# A nanobody against a DUF4176 protein

The surface covered by the nanobody in this study lay on a DUF4176 domain-containing protein from an unclassified Sarcina. It combined hydrophobic side chains on β-strands, loops carrying several charged residues, and a short, polar stretch of helix.

The target sequence was: MGNRMRFHGLLPIGSVVRIGDVKKRLLIIGRVQRKAGEEDLHDYCSVPFPEGYLDGDHLIFHDHSDITYICRVGYINDAEMDLQRRLEAFLQEKKG

The starting nanobody, a VHH of 121 residues, was: QVQLVESGGGLVQAGGSLRLSCAASGFTFKGNGMRWYRQAPGKEREWVAAISSVGGETYYADSVKGRFTISRDNAKNTVYLQMNSLKPEDTAVYYCNVRVLSESLIMTSYWGQGTQVTVSA

In silico complex, binder last:
Amino acid sequence: MGNRMRFHGLLPIGSVVRIGDVKKRLLIIGRVQRKAGEEDLHDYCSVPFPEGYLDGDHLIFHDHSDITYICRVGYINDAEMDLQRRLEAFLQEKKG
Amino acid sequence: QVQLVESGGGLVQAGGSLRLSCAASGFTFKGNGMRWYRQAPGKEREWVAAISSVGGETYYADSVKGRFTISRDNAKNTVYLQMNSLKPEDTAVYYCNVRVLSESLIMTSYWGQGTQVTVSA
Repeated sequence: MGNRMRFHGLLPIGSVVRIGDVKKRLLIIGRVQRKAGEEDLHDYCSVPFPEGYLDGDHLIFHDHSDITYICRVGYINDAEMDLQRRLEAFLQEKKG
Repeated sequence: QVQLVESGGGLVQAGGSLRLSCAASGFTFKGNGMRWYRQAPGKEREWVAAISSVGGETYYADSVKGRFTISRDNAKNTVYLQMNSLKPEDTAVYYCNVRVLSESLIMTSYWGQGTQVTVSA
């Protein structure tokens, strides 16, 4: 993603969010993901909450700009902060 | 149904400015993030800018940072791209994009028809 100064990294896995005007909650299970058969990278891959992973047809690929509500931020420690830096570096390299 | 209609493209000399507009309908505009992409001849479509649904946070590709500004007017259901200090490499068809999650949890991507921007040396 381009300008990330207001957004200090991606939400950690385990975060629960809503996107758009849909009330169903989603659980973030991955960051910086590409849907099979597509070229675009997305900030997040999520599954329905509380159901969790059901199968590949229920994966929802979305970006931080799609999030309308953060129900819960997932677990954050030094390992997560290190991964966020690596993911941000990767995104800058891929976007040029 | 979802419609996105871009306008404001044209021919401009390097160093000039253009403002693109995208009029949106058929979905809850305020609840959705909006994006601009562009596609130059012979190249793959690339992301340019995004603006969030909540808070109005803006994001830019490195190639346009400091030159382009995305904004939105929720009362008019319109997203804008102000393009300043244009360069010949900005020549492309510019597309407005929204991704909408349905109540059945199907994410669908919608695109406008595009508007041509040509920057002459």

All structures and binding effects described here were predicted, and none was measured. Each mutant was compared with its parent, the best design up to that point. Residues are numbered sequentially along each chain, without an antibody numbering scheme. Those of the target are always labelled as such, and all others belong to the nanobody.

## CDR1, CDR2 and the target helix

The first substitution was G33A, in CDR1, where the glycine only grazed target S65 and D66 in the helix. The predicted outcome was a gain of affinity. The new methyl group rested against target S65, probably filling a small gap, and alanine may also have made the backbone less flexible. This mutant became the parent.

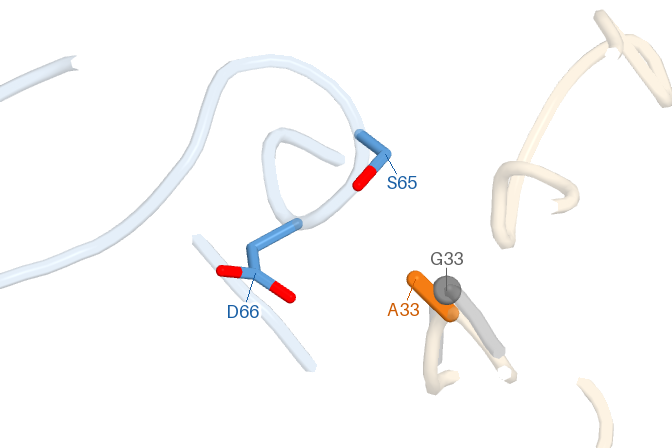
G33A beside target S65 and D66, with the old side chain in gray, the new one in orange and target residues in blue. In every panel, a dashed line is a polar contact in that particular model; the description keeps to bonds found in a majority of the models.

G31N+V54Q was examined next. G31 in CDR1 had made glancing contact with target G20, D21 and T68, while V54 in CDR2 lay against target T68. Predicted binding was enhanced by the pair. N31 settled against target G20 and D21 and hydrogen-bonded to the aspartate, whereas Q54 found no lasting partner. The contacts suggested that fuller coverage of the target loop helped, but neither substitution was tested alone. Both were carried forward.

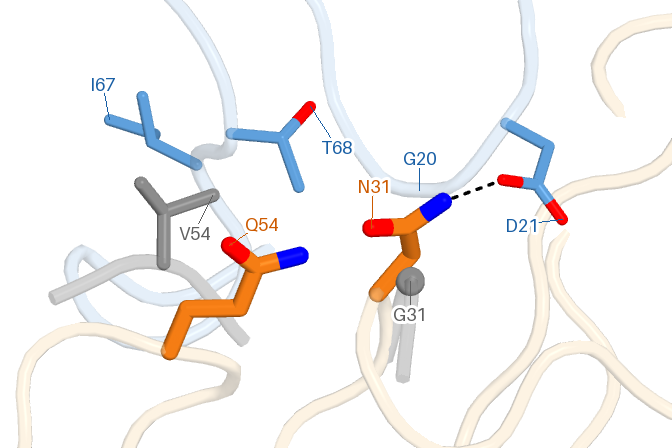
G31N+V54Q, with target G20, D21, I67 and T68.

## The base of CDR3

Y59Q+R99Y replaced a CDR2 tyrosine that leaned on target S65 and a CDR3 arginine that hydrogen-bonded to the backbone of target F61. The computed estimate was that the pair greatly weakened binding. Q59 merely brushed target N3, M5, R6 and K95, and Y99 met target H42 but lacked the backbone bond. Losing either the ring at 59 or the charge at 99 could have contributed, and the parent was kept.

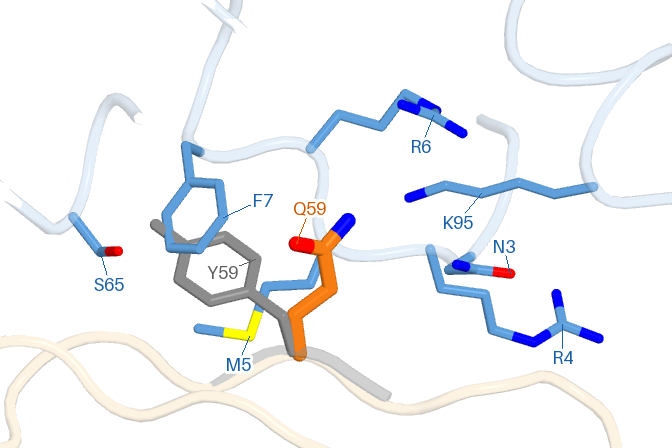
Y59Q, with target residues including N3, M5, R6, S65 and K95.

R99L changed the arginine alone, removing the group that bonded to target F61. Its effect, in essence, was to reduce predicted binding sharply. The mutant could not be placed reliably on the target, so no new contacts could be described. Because position 99 lay near target D63 and D66, a plausible inference was that a hydrocarbon side chain suited this acidic neighborhood much less than a positive one. Arginine stayed.

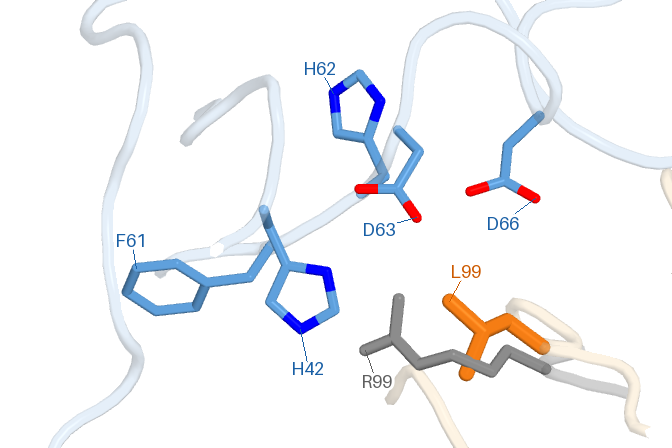
R99L, with target H42, F61, H62, D63 and D66.

## CDR3 and the target strands

In S53L+L105F, the CDR2 serine had lightly touched target S65, I67 and T68, and the CDR3 leucine had nestled against target K24 and P48. The prediction pointed to a large loss in affinity. No dependable model of the complex emerged, and the mutant was set aside. Both substitutions added bulk, so crowding was possible at either site.

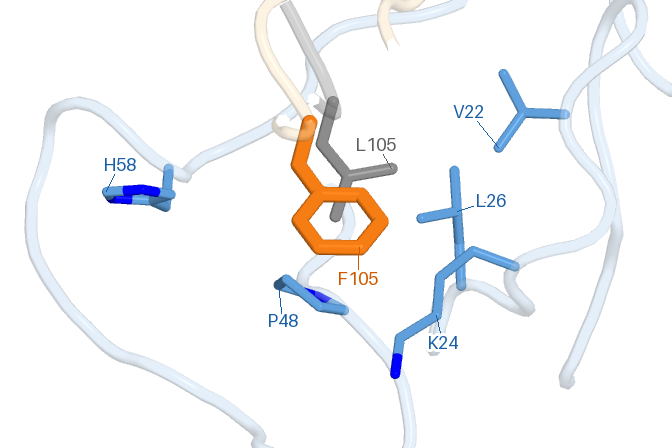
L105F, with target V22, K24, L26, P48 and H58.

L101I+E103L altered two CDR3 residues. L101 had sat against target I19 and V22, while E103 skimmed target D21 and V22. The predicted outcome was a loss of affinity. I101 kept both partners, and L103 only grazed target V22. L105 gained target L26 and I60, and M107 also reached target I60, but N31 lost its packing against target G20. The β-branched isoleucine may have fitted less well, although the contacts did not clearly explain the loss. Neither substitution was kept.

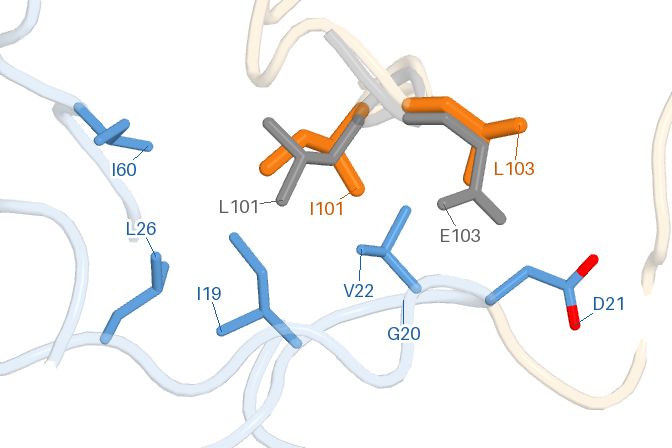
L101I+E103L, with target I19, G20, D21, V22, L26 and I60.

The next mutant examined was S102R+L105Y, also in CDR3. S102 had scarcely reached target V22, and L105 had rested on target K24 and P48. Modelled binding was greatly diminished. R102 made no stable contact, while Y105 kept the leucine's partners and added target I60, as did L101 and M107. These added contacts did not account for the result, though a large ring with a polar hydroxyl may have been hard to accommodate. The parent stood.

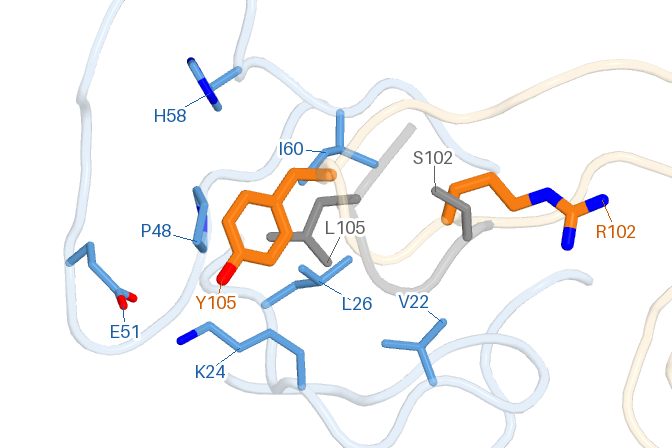
S102R+L105Y, with target residues including V22, K24, P48 and I60.

T108S removed a methyl group from a CDR3 residue that had no persistent contact with the target. The computed estimate was that it left binding about unchanged. Serine made no lasting contact either, as expected for a position outside the interface, and threonine was retained.

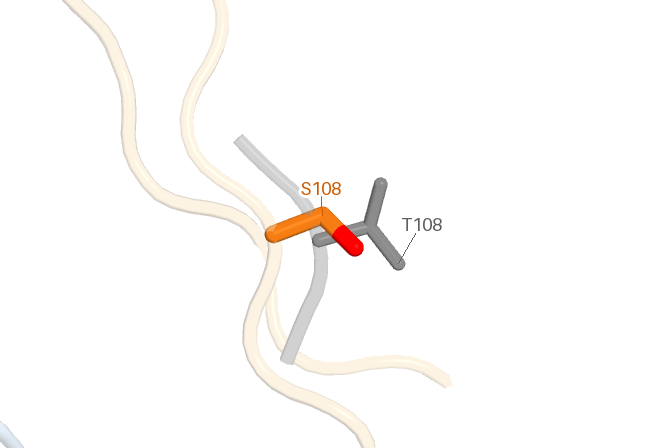
T108S, with no target residue close enough to be drawn.

N32S+L101A shortened two side chains. N32 in CDR1 had just reached target G20, and L101 had spanned target I19 and V22. What the pair did was greatly reduce predicted binding. S32 had no steady partner, and A101 held target I19 but lost target V22. New contacts from L105 to target L26 and I60, and from M107 to target I60, did not compensate. A gap left by the leucine was a likely cause, although N32S could not be excluded. The mutant was discarded.

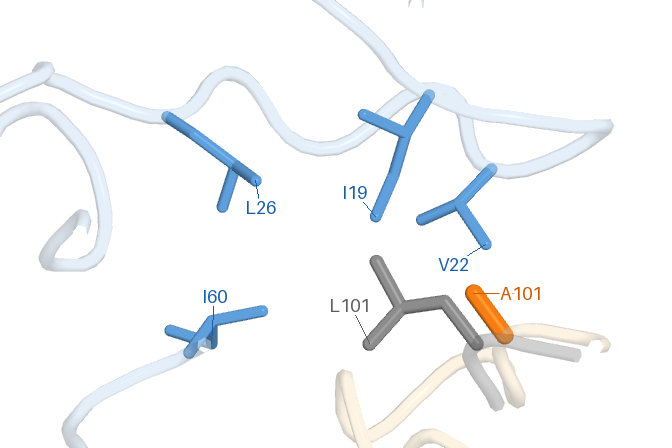
L101A, with target I19, V22, L26 and I60.

## CDR2 at the end of the helix

S53A+Q54V removed a hydroxyl at position 53 and restored the starting valine at 54. In the parent, S53 only skirted target S65, I67 and T68, and Q54 had no regular partner. The prediction pointed to a gain in affinity. A53 formed a backbone-to-backbone hydrogen bond with target S65, and V54 again lay against target T68. Both contacts had been present in the starting design, so the pair seemed to reseat CDR2, although their separate contributions were unknown. This mutant became the parent, carrying G31N+G33A+S53A relative to the start.

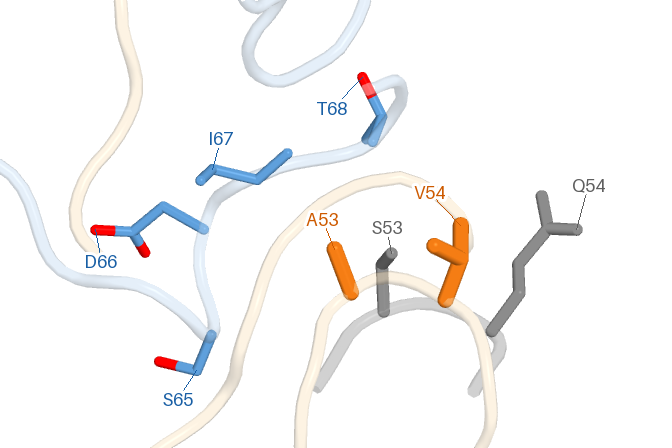
S53A+Q54V, with target S65, D66, I67 and T68.

## The hydrophobic patch and its acidic border

L101K+M107W placed a charge and a large ring in CDR3. L101 had covered target I19 and V22, and M107 lay across target I19 and H62. The predicted outcome was a large loss of affinity. The complex had no well-defined arrangement, and the parent was kept. Burying lysine against hydrophobic residues is generally costly, and tryptophan may not have fitted where the flexible methionine did, but the two effects could not be separated.

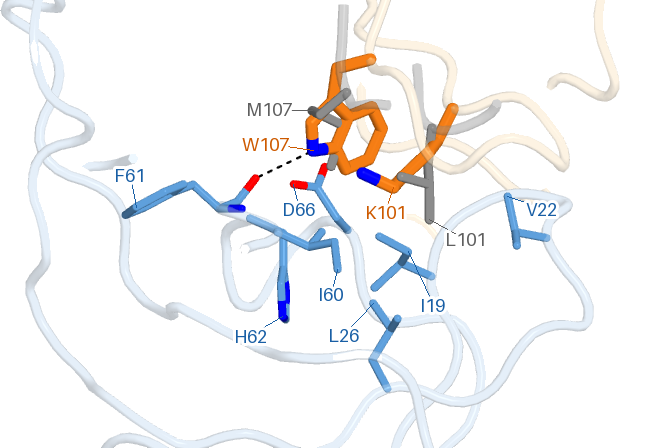
L101K+M107W, with target residues including I19, V22, I60 and H62.

R99Y was then examined alone. In this parent, R99 made only slight contact with target H42, D63 and D66. Predicted binding was diminished by the substitution. Y99 hydrogen-bonded to target D40 and pressed against target H42, yet these closer contacts apparently did not replace the positive charge, which can attract acidic residues without touching them. Arginine was again retained.

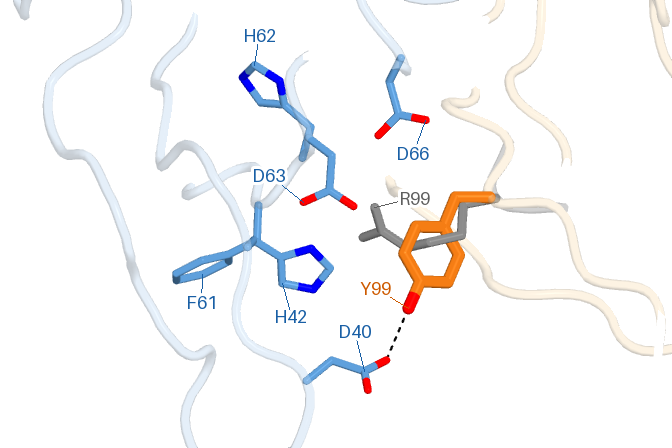
R99Y, with target D40, H42, F61, H62, D63 and D66.

T28N+R99K made two conservative substitutions. T28 in CDR1 had lain against target D21 and hydrogen-bonded to it, while R99 hovered near target H42, D63 and D66. The computed estimate was that binding stayed much the same. N28 reproduced both of the threonine's interactions, and K99 lightly touched target D40, H42 and D63. This fitted the idea that charge mattered more than exact shape at position 99. The parent was not replaced.

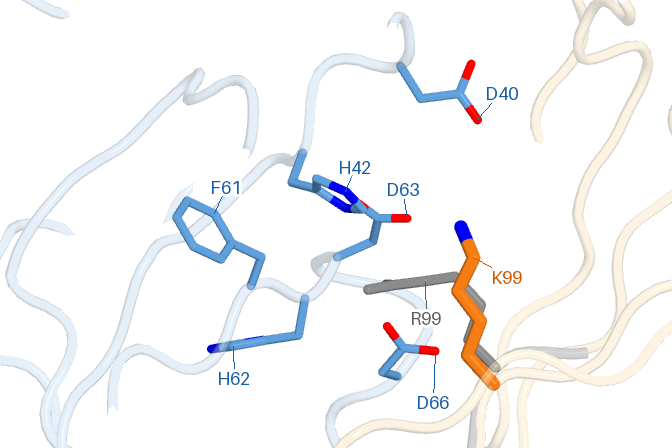
R99K, with target D40, H42, F61, H62, D63 and D66.

## The CDR2 and CDR3 flanks

Y59E+M107S replaced the CDR2 tyrosine, which now rested on target M5, and the CDR3 methionine that bridged target I19 and H62. In essence, the pair reduced predicted binding. Neither new side chain held a contact with the target, although L101 gained target I60. Lost hydrophobic packing was a reasonable explanation, and the added negative charge may also have played a part. Neither substitution was carried forward.

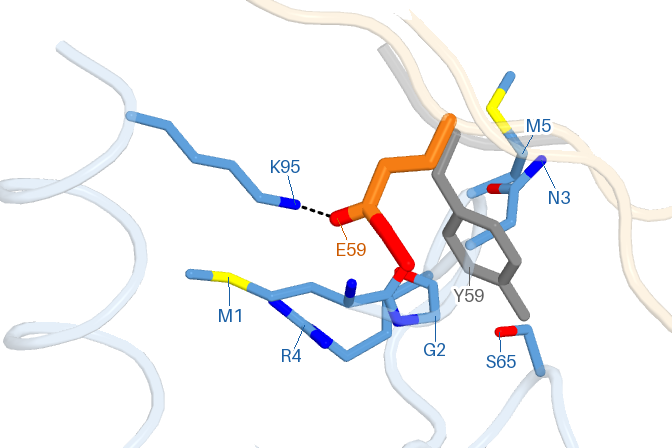
Y59E, with target residues including M5, S65 and K95.

V54Y+L105I changed the valine lying on target T68 and the leucine that, in this parent, contacted target K24, P48 and I60. The prediction indicated a large drop in affinity. Y54 only brushed target I67 and T68, while I105 kept target K24 and I60 but lost target P48. L101 and M107 both gained target I60. Since each substituted site lost some packing, a poorer fit at either could have been responsible. The parent stood.

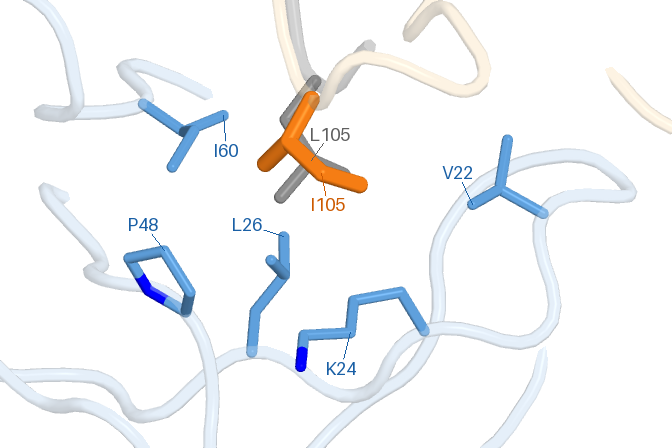
L105I, with target V22, K24, L26, P48 and I60.

Y59R exchanged the ring resting on target M5 for a long, positively charged side chain. The predicted outcome was essentially no change in affinity. R59 formed a salt bridge with target D43 but also came close to the positive charge of target K95. The attraction may have been offset by that repulsion and by the lost packing. Tyrosine was kept.

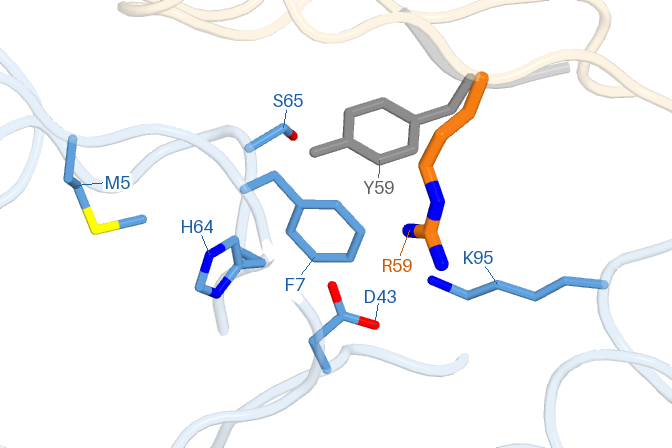
Y59R, with target M5, F7, D43, H64, S65 and K95.

## The CDR1 and CDR3 surfaces

N31S+R99K was examined in turn. N31 had lain against target G20 and D21, hydrogen-bonding to the latter, and R99 was loosely associated with target H42, D63 and D66. Modelled binding was largely unaffected. S31 preserved the packing without the hydrogen bond, which suggested that the bond was dispensable, and K99 again grazed target D40, H42 and D63. The parent was retained.

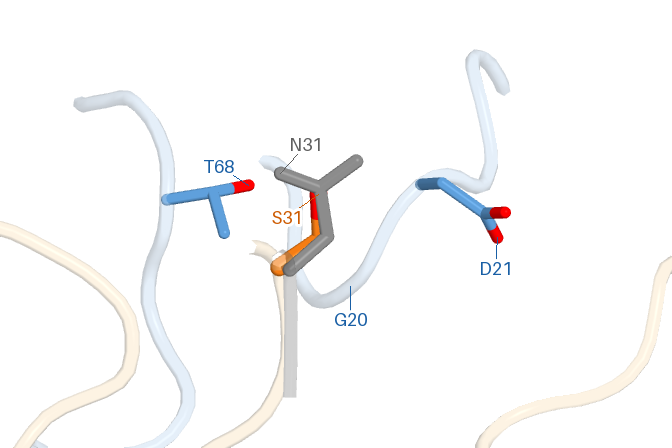
N31S, with target G20, D21 and T68.

L101V+L105F made one CDR3 leucine smaller and the other larger. L101 had contacted target I19 and V22, and L105 had contacted target K24, P48 and I60. What the pair did was cut predicted binding severely. V101 kept both partners, while F105 spread over target I19, V22, K24, L26 and I60 but left target P48. N31 also gained target T68. The broader contact did not explain the loss, which may have reflected a poorer match of shapes. The mutant was set aside.

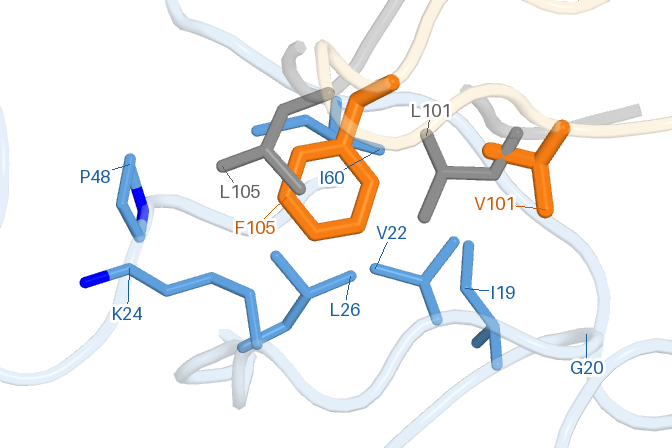
L101V+L105F, with target residues including I19, V22, K24, L26, P48 and I60.

A33Y+R99Q put a large ring in place of the methyl group on target S65 and removed the charge near target H42, D63 and D66. The prediction pointed to a large loss in affinity. No reliable binding geometry was found, and the parent was kept. Tyrosine may have crowded the helix, and glutamine shared the lack of charge of the other unfavorable replacements at 99, but neither substitution was isolated.

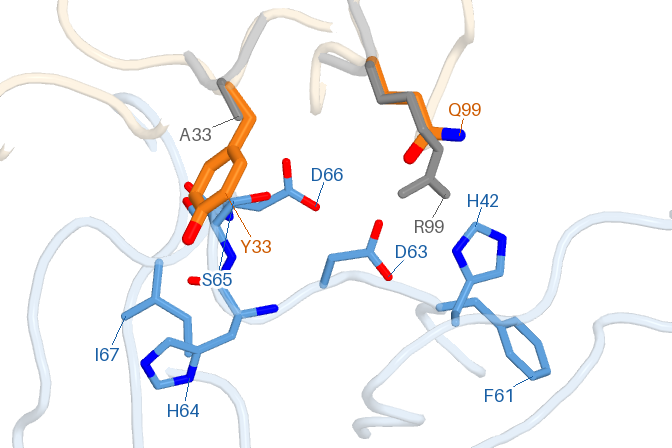
A33Y+R99Q laid onto the parent's pose, with target residues including H42, D63, S65 and D66.

## The whole interface

The best design overall was G31N+G33A+S53A, with position 54 back at its original valine. It was predicted to bind far better than the starting nanobody, and its interface was modelled with confidence.

Its sequence was: QVQLVESGGGLVQAGGSLRLSCAASGFTFKNNAMRWYRQAPGKEREWVAAISAVGGETYYADSVKGRFTISRDNAKNTVYLQMNSLKPEDTAVYYCNVRVLSESLIMTSYWGQGTQVTVSA

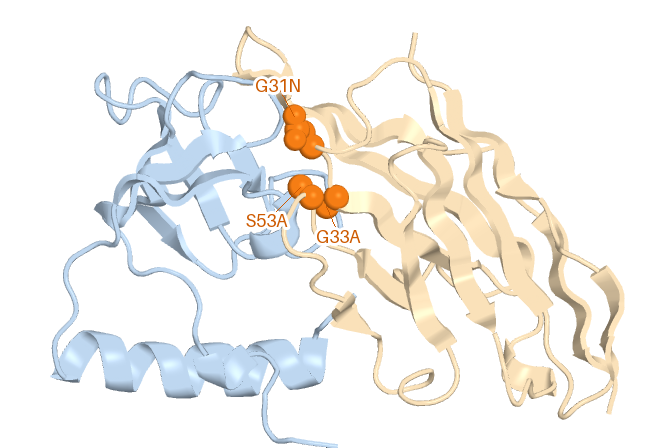
The final complex, with the target in pale blue, the nanobody in pale orange and the side chains that differ from the start as orange spheres.

At the target helix, the predictions favored small side chains that allowed a close approach. A33 and S52 lay against target S65, A53 bonded to its backbone, and V54 covered target T68. Of the substitutions kept, only G33A was predicted to help in a test of its own. Beside target G20 and D21, compact polar residues served well, with threonine or asparagine tolerated at 28 and asparagine or serine at 31.

Near target D63 and D66, the predictions favored positive charge. R35, which was never varied, formed salt bridges with both, and position 99 fared best with arginine or lysine. Over the patch around target I19, V22, P48 and I60, they favored leucine at 101 and 105 and methionine at 107. Every mutant that altered one of these three lost predicted affinity, although each carried two substitutions. There was more freedom at 59, which accepted arginine, and at 108, which accepted serine.

The changes to avoid, on this evidence, were an uncharged residue at 99, reshaping or charging the hydrophobic side chains of CDR3, and probably bulky residues at 33, 53 and 54. Several mutants gained contacts while losing predicted affinity, so matching the target's shape and charge appeared a better guide than simply touching more of its surface.